# Designing a minibinder against a Bacteroidota Dps family protein

A helical lysine, with a valine one turn away and charged neighbours around it, marks this site on a ferritin Dps family protein from Bacteroidota. The binder is an 87-residue helical miniprotein. All structures here are computer models, and all outcomes are predicted from them rather than measured.

Target sequence: MQADIGIPEVQTEKIVDMLHKTLADEHVLLIKTRNYHWNIRSSSFMELHKFYETQYEIITHLIDETAERVTQLGEQAIGTMKEFLSITRLEEGPYHQQQEQQIRQLLHDHEELCKHLRSHVEKSEKYNDPVTTDFLTGVLAQHEKMAWMLRSFLK

Starting binder: GLQEAFDRLAREFLKHFRENYNDTDEASDVLDVAEDAWEKGPDPLFEAVQQLMDAQAGKDDDPNSASGAVIRFGRAVQKLLREYAAQ

The predicted pose of the binder on its target:
């Protein structure tokens, strides 16, 4: 059912495309963060194991909110792994057991997503959807914070 | 009217890119340029889509390519503008 909330249909479709790409990236990042949570081998195991859990719990909440923003705009959210993998800007894997490799991989992904989110925020300002602009700015802020925490594990 | 016809072309163009190339960023960039020009009037829009089409010239001769889709969009917009001017 189409929403009648004052956003032109063309702009809504562009907004939803950006939200779907974000949703896809966050699913890949969720799985990668869980992978490293399971597979970490480190003298700092307890700290990293809990830290990764905290991060993928944040990502889980962002996923829910991102999908719900799509439905609030009157569109169906994508919800299959095939769809996520077809549009994600991130790569799955690789496997790592060592702390530094895991942290660097996740940091890279969060920073790549920050660049994409920054572009999405900038574009969304043209589409007469200040609610999505504000939402994406919040998502960007969360990924910047997660990246900062990851970066803080590196010297 | 003209705005509604333009919007239809824009939505079809975006849908085509989504379905065939998985590159809606390129499609949205093209539309943003056209829409910015359209705010200034039909003549600026005509010229902007000409420039978008010219930027694609010689990249890929396949009419089913992303480059071909941009050219077809531009031509459809110019046709629409000519038809409306003739009323």
């Amino acid at each position: 059912m189409q929403a009648d909330i004052g956003i032109p249909e063309v702009q809504t479709e562009k907004i939803v495309d950006m939200l779907h790409k974000t949703l896809a990236d966050e699913h890949v990042l969720l799985i990668k963060t869980r992978n490293y949570h399971w597979n970490i081998r480190s003298s700092s195991f307890m700290e990293l194991h809990k830290f990764y859990e905290t991060q993928y719990e944040i990502i889980t909440h962002l996923i829910d909110e991102t999908a719900e923003r799509v439905t609030q705009l009157g569109e169906q959210a994508i919800g299959t792994m095939k769809e996520f993998l077809s549009i994600t800007r991130l790569e799955e894997g690789p496997y790592h057991q060592q702390q530094e490799q895991q942290i660097r991989q996740l940091l890279h992904d969060h920073e790549e997503l920050c660049k994409h989110l920054r572009s999405h925020v900038e574009k969304s300002e043209k589409y007469n959807d200040p609610v999505t602009t504000d939402f994406l700015t919040g998502v960007l802020a969360q990924h910047e914070k997660m990246a900062w925490m990851l970066r803080s594990f590196l010297k | 009217g003209l705005q509604e016809a333009f919007d239809r072309l824009a939505r079809e163009f975006l849908k085509h890119f989504r379905e065939n190339y998985n590159d809606t960023d390129e499609a949205s960039d093209v539309l943003d340029v056209a829409e910015d020009a359209w705010e200034k009037g039909p003549d600026p829009l005509f010229e902007a889509v000409q420039q978008l089409m010219d930027a694609q010239a010689g990249k890929d001769d396949d009419p089913n390519s992303a480059s071909g889709a941009v050219i077809r969009f531009g031509r459809a917009v110019q046709k629409l503008l000519r038809e409306y001017a003739a009323q």

That lysine is target K14, which meets binder L14, S28, D32 and E35. The binder's first helix covers target V10 and pairs arginines with target E9, E13 and D17. Its second helix presents acidic side chains to target K14, K21, K123 and K126. Each design below applies substitutions to the best design so far and is compared with it.

## 1. S28->A

With S28->A, the binder is predicted to bind more tightly. The serine, in the second helix, lies against target K14 and hydrogen-bonds to target K123. Alanine gives up that bond but keeps the K14 contact, and binder D23 gains a salt bridge to target K21. A small, helix-favouring methyl group may suit the hydrocarbon stem of K14. A28 is carried forward.

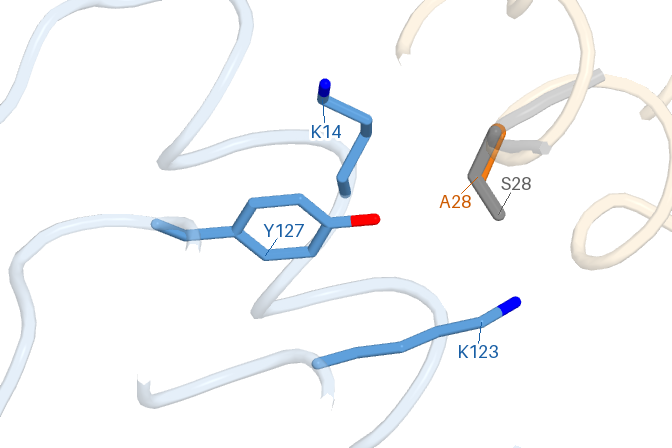
S28->A beside target K14, K123 and Y127, with the old side chain gray, the new one orange and target residues blue. Here and below, any dashes link polar atoms that lie close in one sampled model; a bond that most other predictions lack is treated as absent in the text.

## 2. R11->Y

R11->Y, in the first helix, is predicted to bind more weakly. Arginine rests on target E9, V10 and E13 and forms salt bridges with the glutamates. Tyrosine still touches E9 and E13 but loses the bridges, and neither it nor binder D7 now rests on V10. The ring may fit this patch poorly. R11 stays.

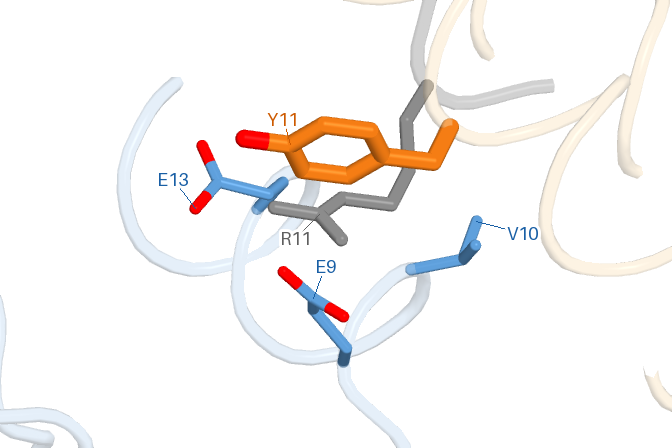
R11->Y with target E9, V10 and E13.

## 3. A28->E/A57->D

The predicted binding of A28->E/A57->D is much weaker, and the model finds no reliable placement for the binder. Glutamate may crowd the spot where A28 meets target K14. Loop residue A57 has no lasting target contact, but its share of the loss cannot be separated. Both are discarded.

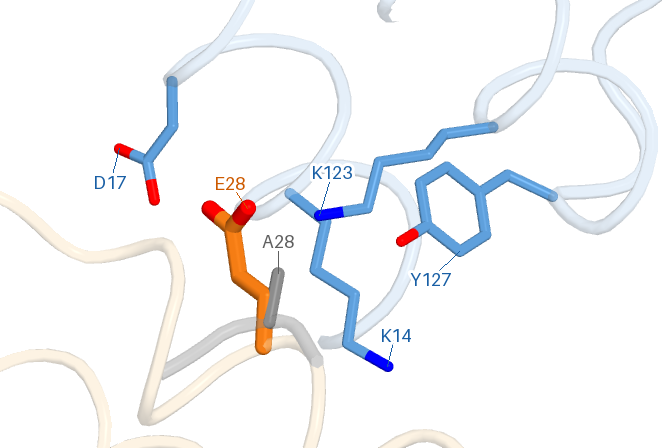
A28->E with target K14, D17, K123 and Y127.

## 4. L14->V/A28->E

L14->V/A28->E is predicted to bind much more weakly, with no dependable complex. Both original binder residues lie against target K14. Valine shortens one contact and is less suited to a helix, while glutamate enlarges the other. The recurrence of E28 casts suspicion on it, though it is never tested alone. Neither is kept.

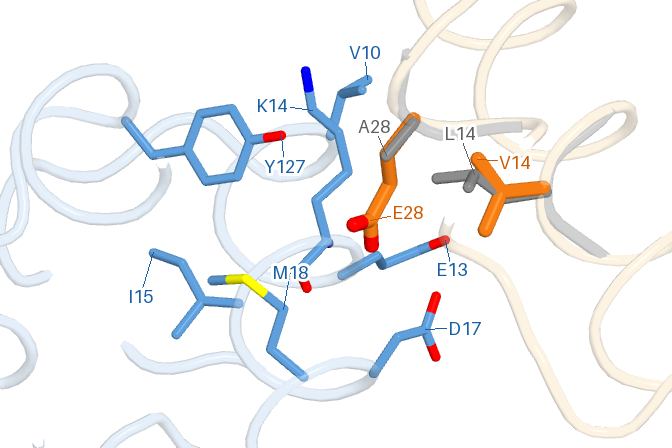
L14->V/A28->E overlaid on the earlier design's pose, with target V10, E13, K14, I15, D17, M18 and Y127.

## 5. T24->V/W38->L

For T24->V/W38->L, the model predicts much weaker binding and an uncertain position on the target. Binder T24 touches target D17 and hydrogen-bonds to target K21 at a polar spot, where valine offers no hydroxyl. W38 makes no steady target contact but might support the binder's fold. Either change could be responsible, and both are dropped.

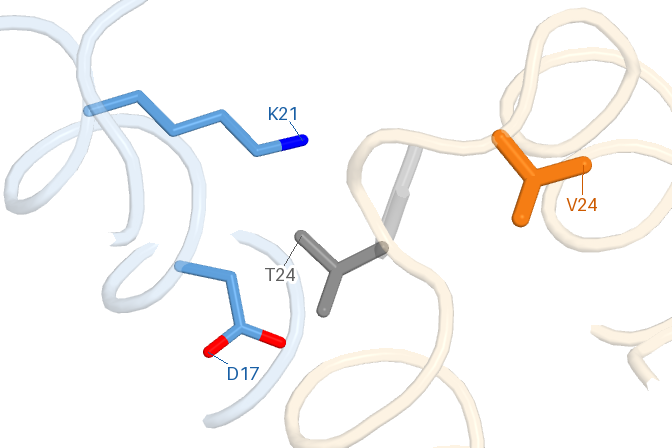
T24->V placed on the earlier design's pose, with target D17 and K21.

## 6. R11->L

R11->L is predicted to bind about as tightly as the best design so far. Leucine loses arginine's salt bridges yet, unlike tyrosine, stays against target V10 as well as E9 and E13. This suggests that fit matters more here than charge. The substitution is not adopted from this design.

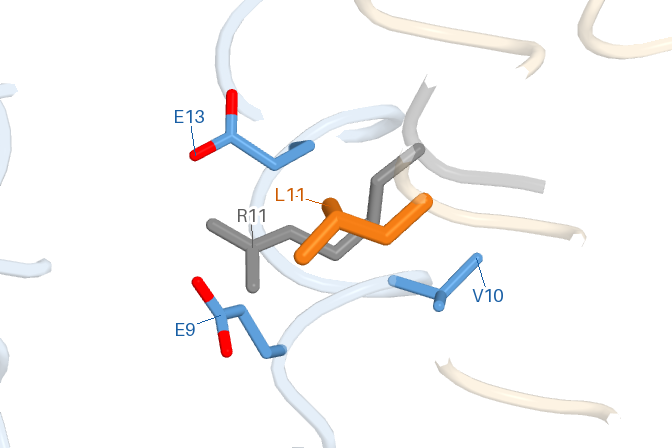
R11->L with target E9, V10 and E13.

## 7. D25->N/D29->I

Combining D25->N/D29->I gives a binder predicted to bind much more weakly, without a convincing docked arrangement. These second-helix aspartates form salt bridges with target K21 and K123, respectively. Neutralising them plausibly removes attraction to this basic surface, although their separate effects are unknown. Both aspartates remain.

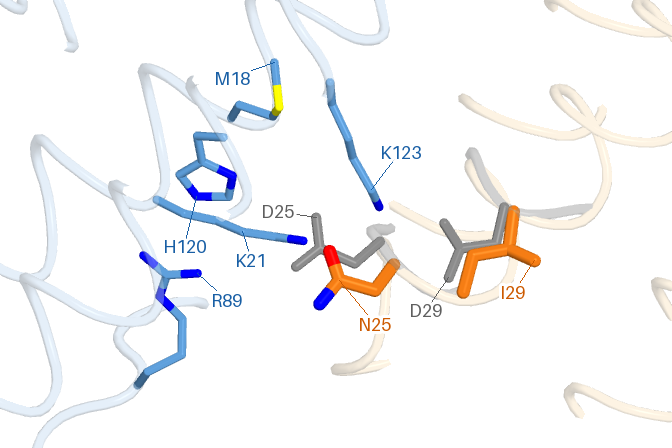
D25->N/D29->I overlaid on the earlier design's pose, with target M18, K21, R89, H120 and K123.

## 8. R11->L/Y21->H

R11->L/Y21->H is predicted to bind more tightly. Leucine again covers target E9, V10 and E13. In the binder's loop, Y21 rests on target S86, which histidine only grazes. Since leucine alone makes little difference, the gain appears to need histidine, at least alongside L11, but the contacts do not show why. Both are carried forward.

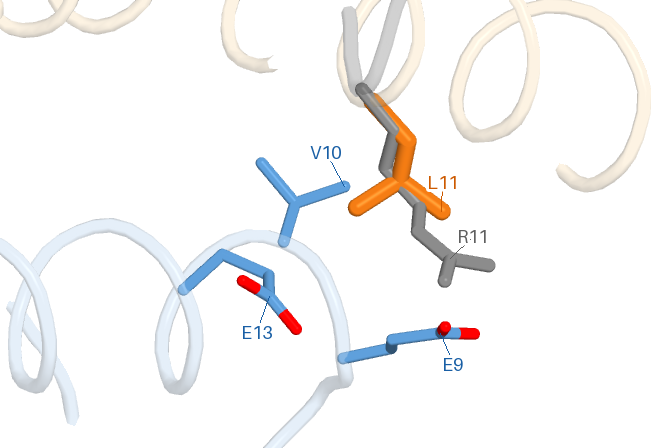
R11->L with target E9, V10 and E13.

## 9. T24->K

With T24->K, predicted binding is much weaker. Threonine's contact with target D17 disappears, and the lysine hydrogen-bonds to target K21 only through the backbone. Binder D23 also loses its salt bridge to K21, although binder D32 gains one to target K123. A long, positive side chain probably sits badly beside K21. T24 is retained.

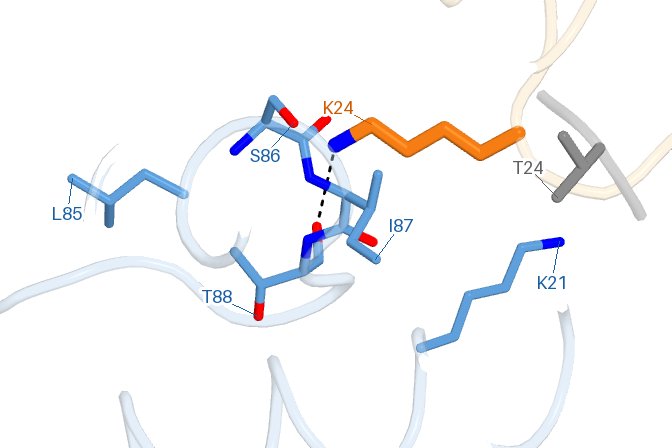
T24->K with the old binder laid onto the new pose, beside target K21, L85, S86, I87 and T88.

## 10. L11->W/E35->H

The L11->W/E35->H design is predicted to bind much more weakly and cannot be placed with confidence. Tryptophan may be too bulky for leucine's seat on target E9, V10 and E13, echoing tyrosine. Histidine replaces a second-helix glutamate that hydrogen-bonds to target Q11 and forms a salt bridge with target K14. Either could matter, and neither is kept.

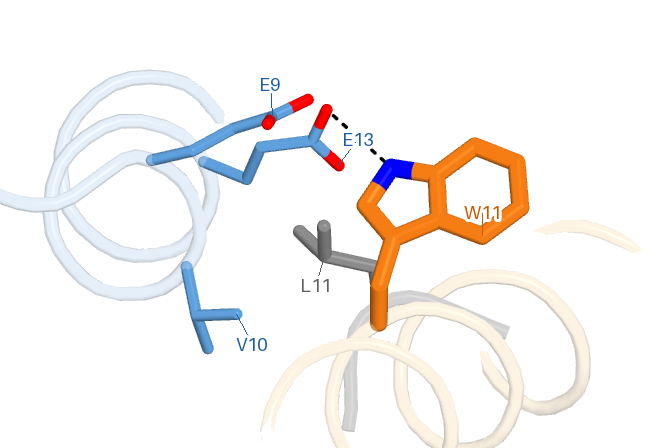
L11->W with target E9, V10 and E13.

## 11. A10->D/E35->P

Much weaker binding is predicted for A10->D/E35->P, with no trustworthy bound structure. Aspartate puts a charge where binder A10 touches the nonpolar target V10. Proline removes the carboxylate that engages target Q11 and K14 and may distort the second helix. The pair is discarded with the cause unresolved.

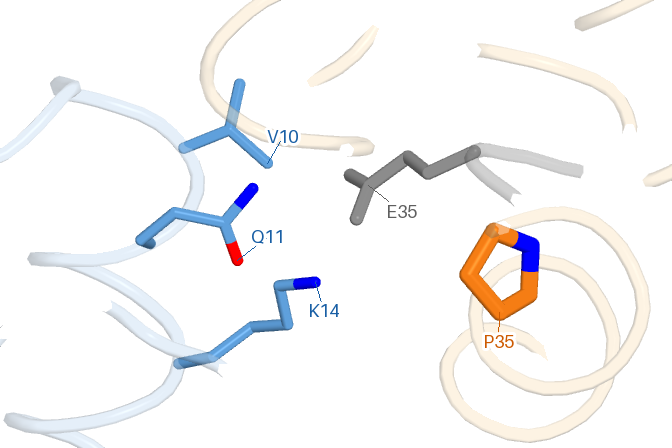
E35->P overlaid on the earlier design's pose, with target V10, Q11 and K14.

## 12. L31->P

L31->P is predicted to bind much more weakly, and its position on the target is uncertain. The leucine only brushes target V10 and K14, so lost contact seems an insufficient explanation. Proline lacks a backbone amide hydrogen and likely disrupts the helix carrying binder A28, D32 and E35. L31 stays.

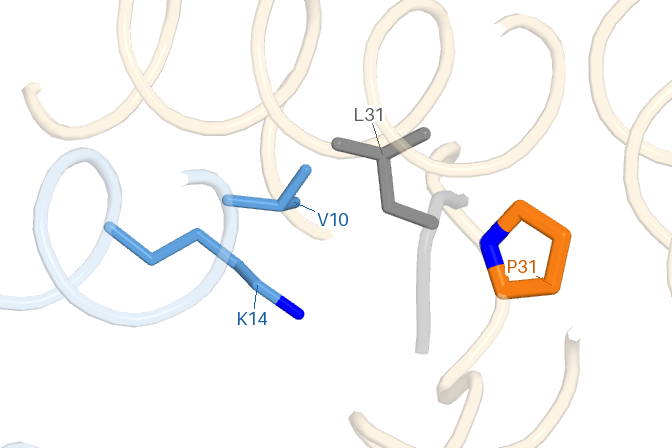
L31->P placed on the earlier design's pose, with target V10 and K14.

## 13. L11->N/D25->Q

Together, L11->N/D25->Q lead to much weaker predicted binding and no reliable complex. Asparagine offers less nonpolar surface than leucine to target V10, and glutamine cannot preserve the salt bridge from binder D25 to target K21. Both explanations are plausible, and neither substitution is retained.

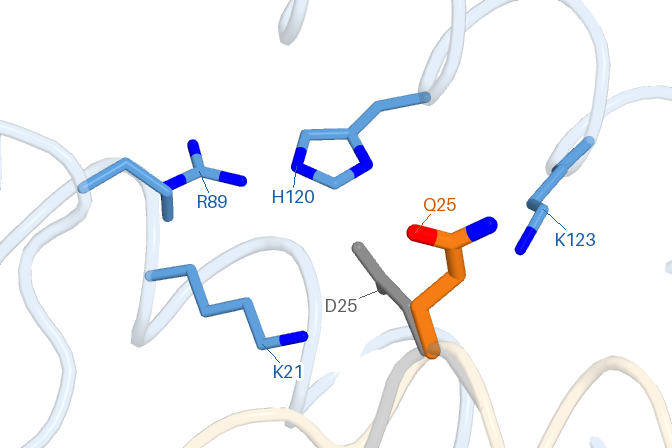
D25->Q overlaid on the earlier design's pose, with target K21, R89, H120 and K123.

## 14. D7->E

D7->E leaves predicted binding essentially unchanged. Either acid rests on target V10 from the first helix, so the extra length appears tolerated. A new contact between binder D32 and target K126 brings no clear benefit. D7 is kept.

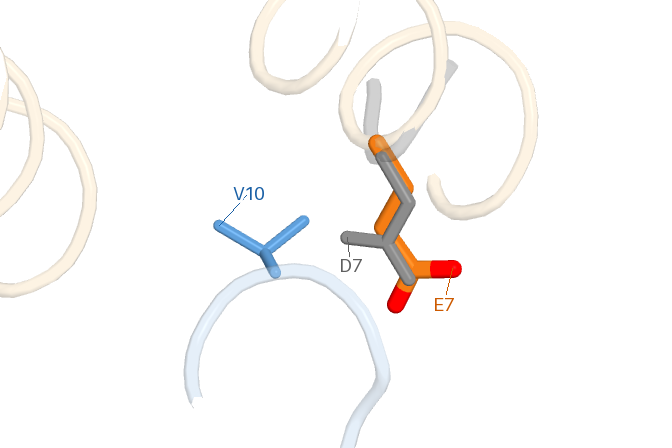
D7->E with target V10.

## 15. V49->A/A55->E

The binder carrying V49->A/A55->E is predicted to bind more tightly. Both positions lie in the third helix, without steady target contact before or after. Elsewhere, binder D25 gains a salt bridge to target R89, while binder D32 bridges to target K123 and rests against K126. Altered helix packing or added negative charge might act indirectly, but neither substitution is isolated. Both are carried forward.

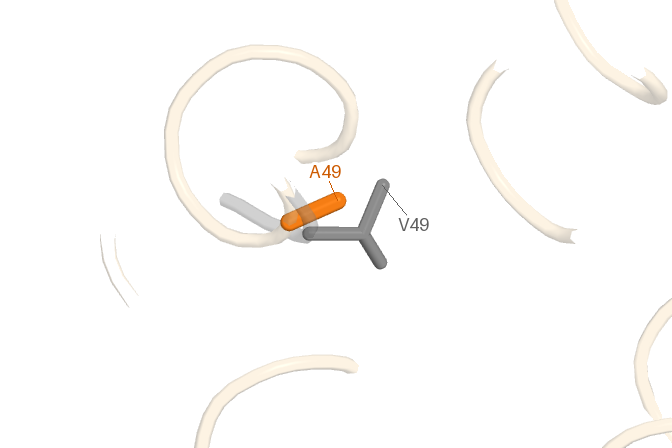
V49->A, with no target residue close enough to be drawn.

## 16. N22->L/P42->E

N22->L/P42->E is predicted to bind about as tightly as the best design so far. Neither binder position, 22 in a loop or 42 in the third helix, holds a lasting target contact in either form, which fits the lack of effect. The pair is not adopted.

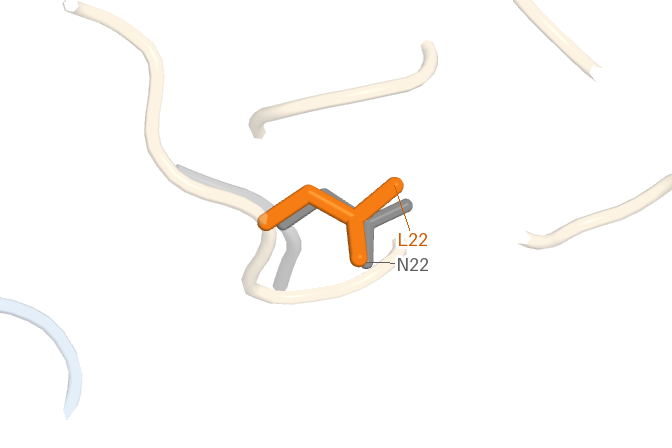
N22->L, with no target residue near enough to be drawn.

## The final design

Design 15 is the best overall. It carries R11->L/Y21->H/S28->A/V49->A/A55->E, has a confidently modelled interface and is predicted to bind much more tightly than the starting binder.

Final binder: GLQEAFDRLALEFLKHFRENHNDTDEAADVLDVAEDAWEKGPDPLFEAAQQLMDEQAGKDDDPNSASGAVIRFGRAVQKLLREYAAQ

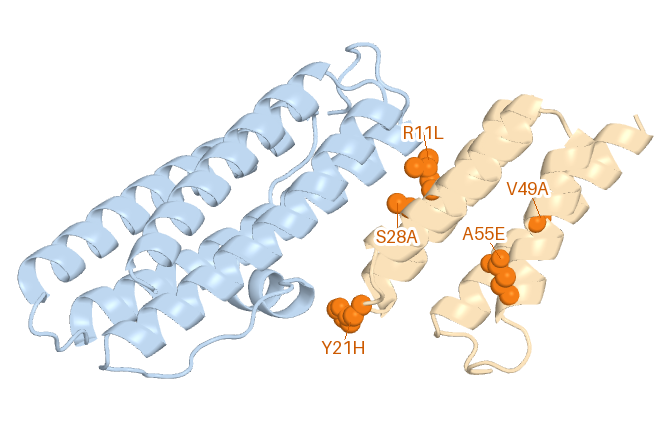
The final complex, with the target pale blue, the binder pale orange and side chains that differ from the start as orange spheres.

## What the target wants

The predictions favor an intact, acidic second helix facing the target's basic residues. Binder D23, just before the helix, and D25 pair with target K21, and D25 also reaches target R89. Binder D29 and D32 engage target K123, D32 and E35 engage target K14, and D36 engages target K126. Hydrogen bonds join binder D32 to target Y127 and binder E35 to target Q11. On the first helix, binder R18 pairs with target E13 and D17. These roles rest on modelled contacts and paired substitutions rather than individual tests.

Among the charges, close-fitting side chains are favored: binder A28 and L14 against target K14, binder T24 against target D17, and binder A10 and L11 against target V10. Position 11 also accepts arginine, and position 7 takes either acid. H21 and the A49/E55 pair help in the predictions despite little or no direct contact.

The predictions argue against aromatic rings at binder position 11, lysine at 24 and proline within the second helix. Less certainly, they also disfavor glutamate at 28 and loss of the acids at 25, 29 and 35.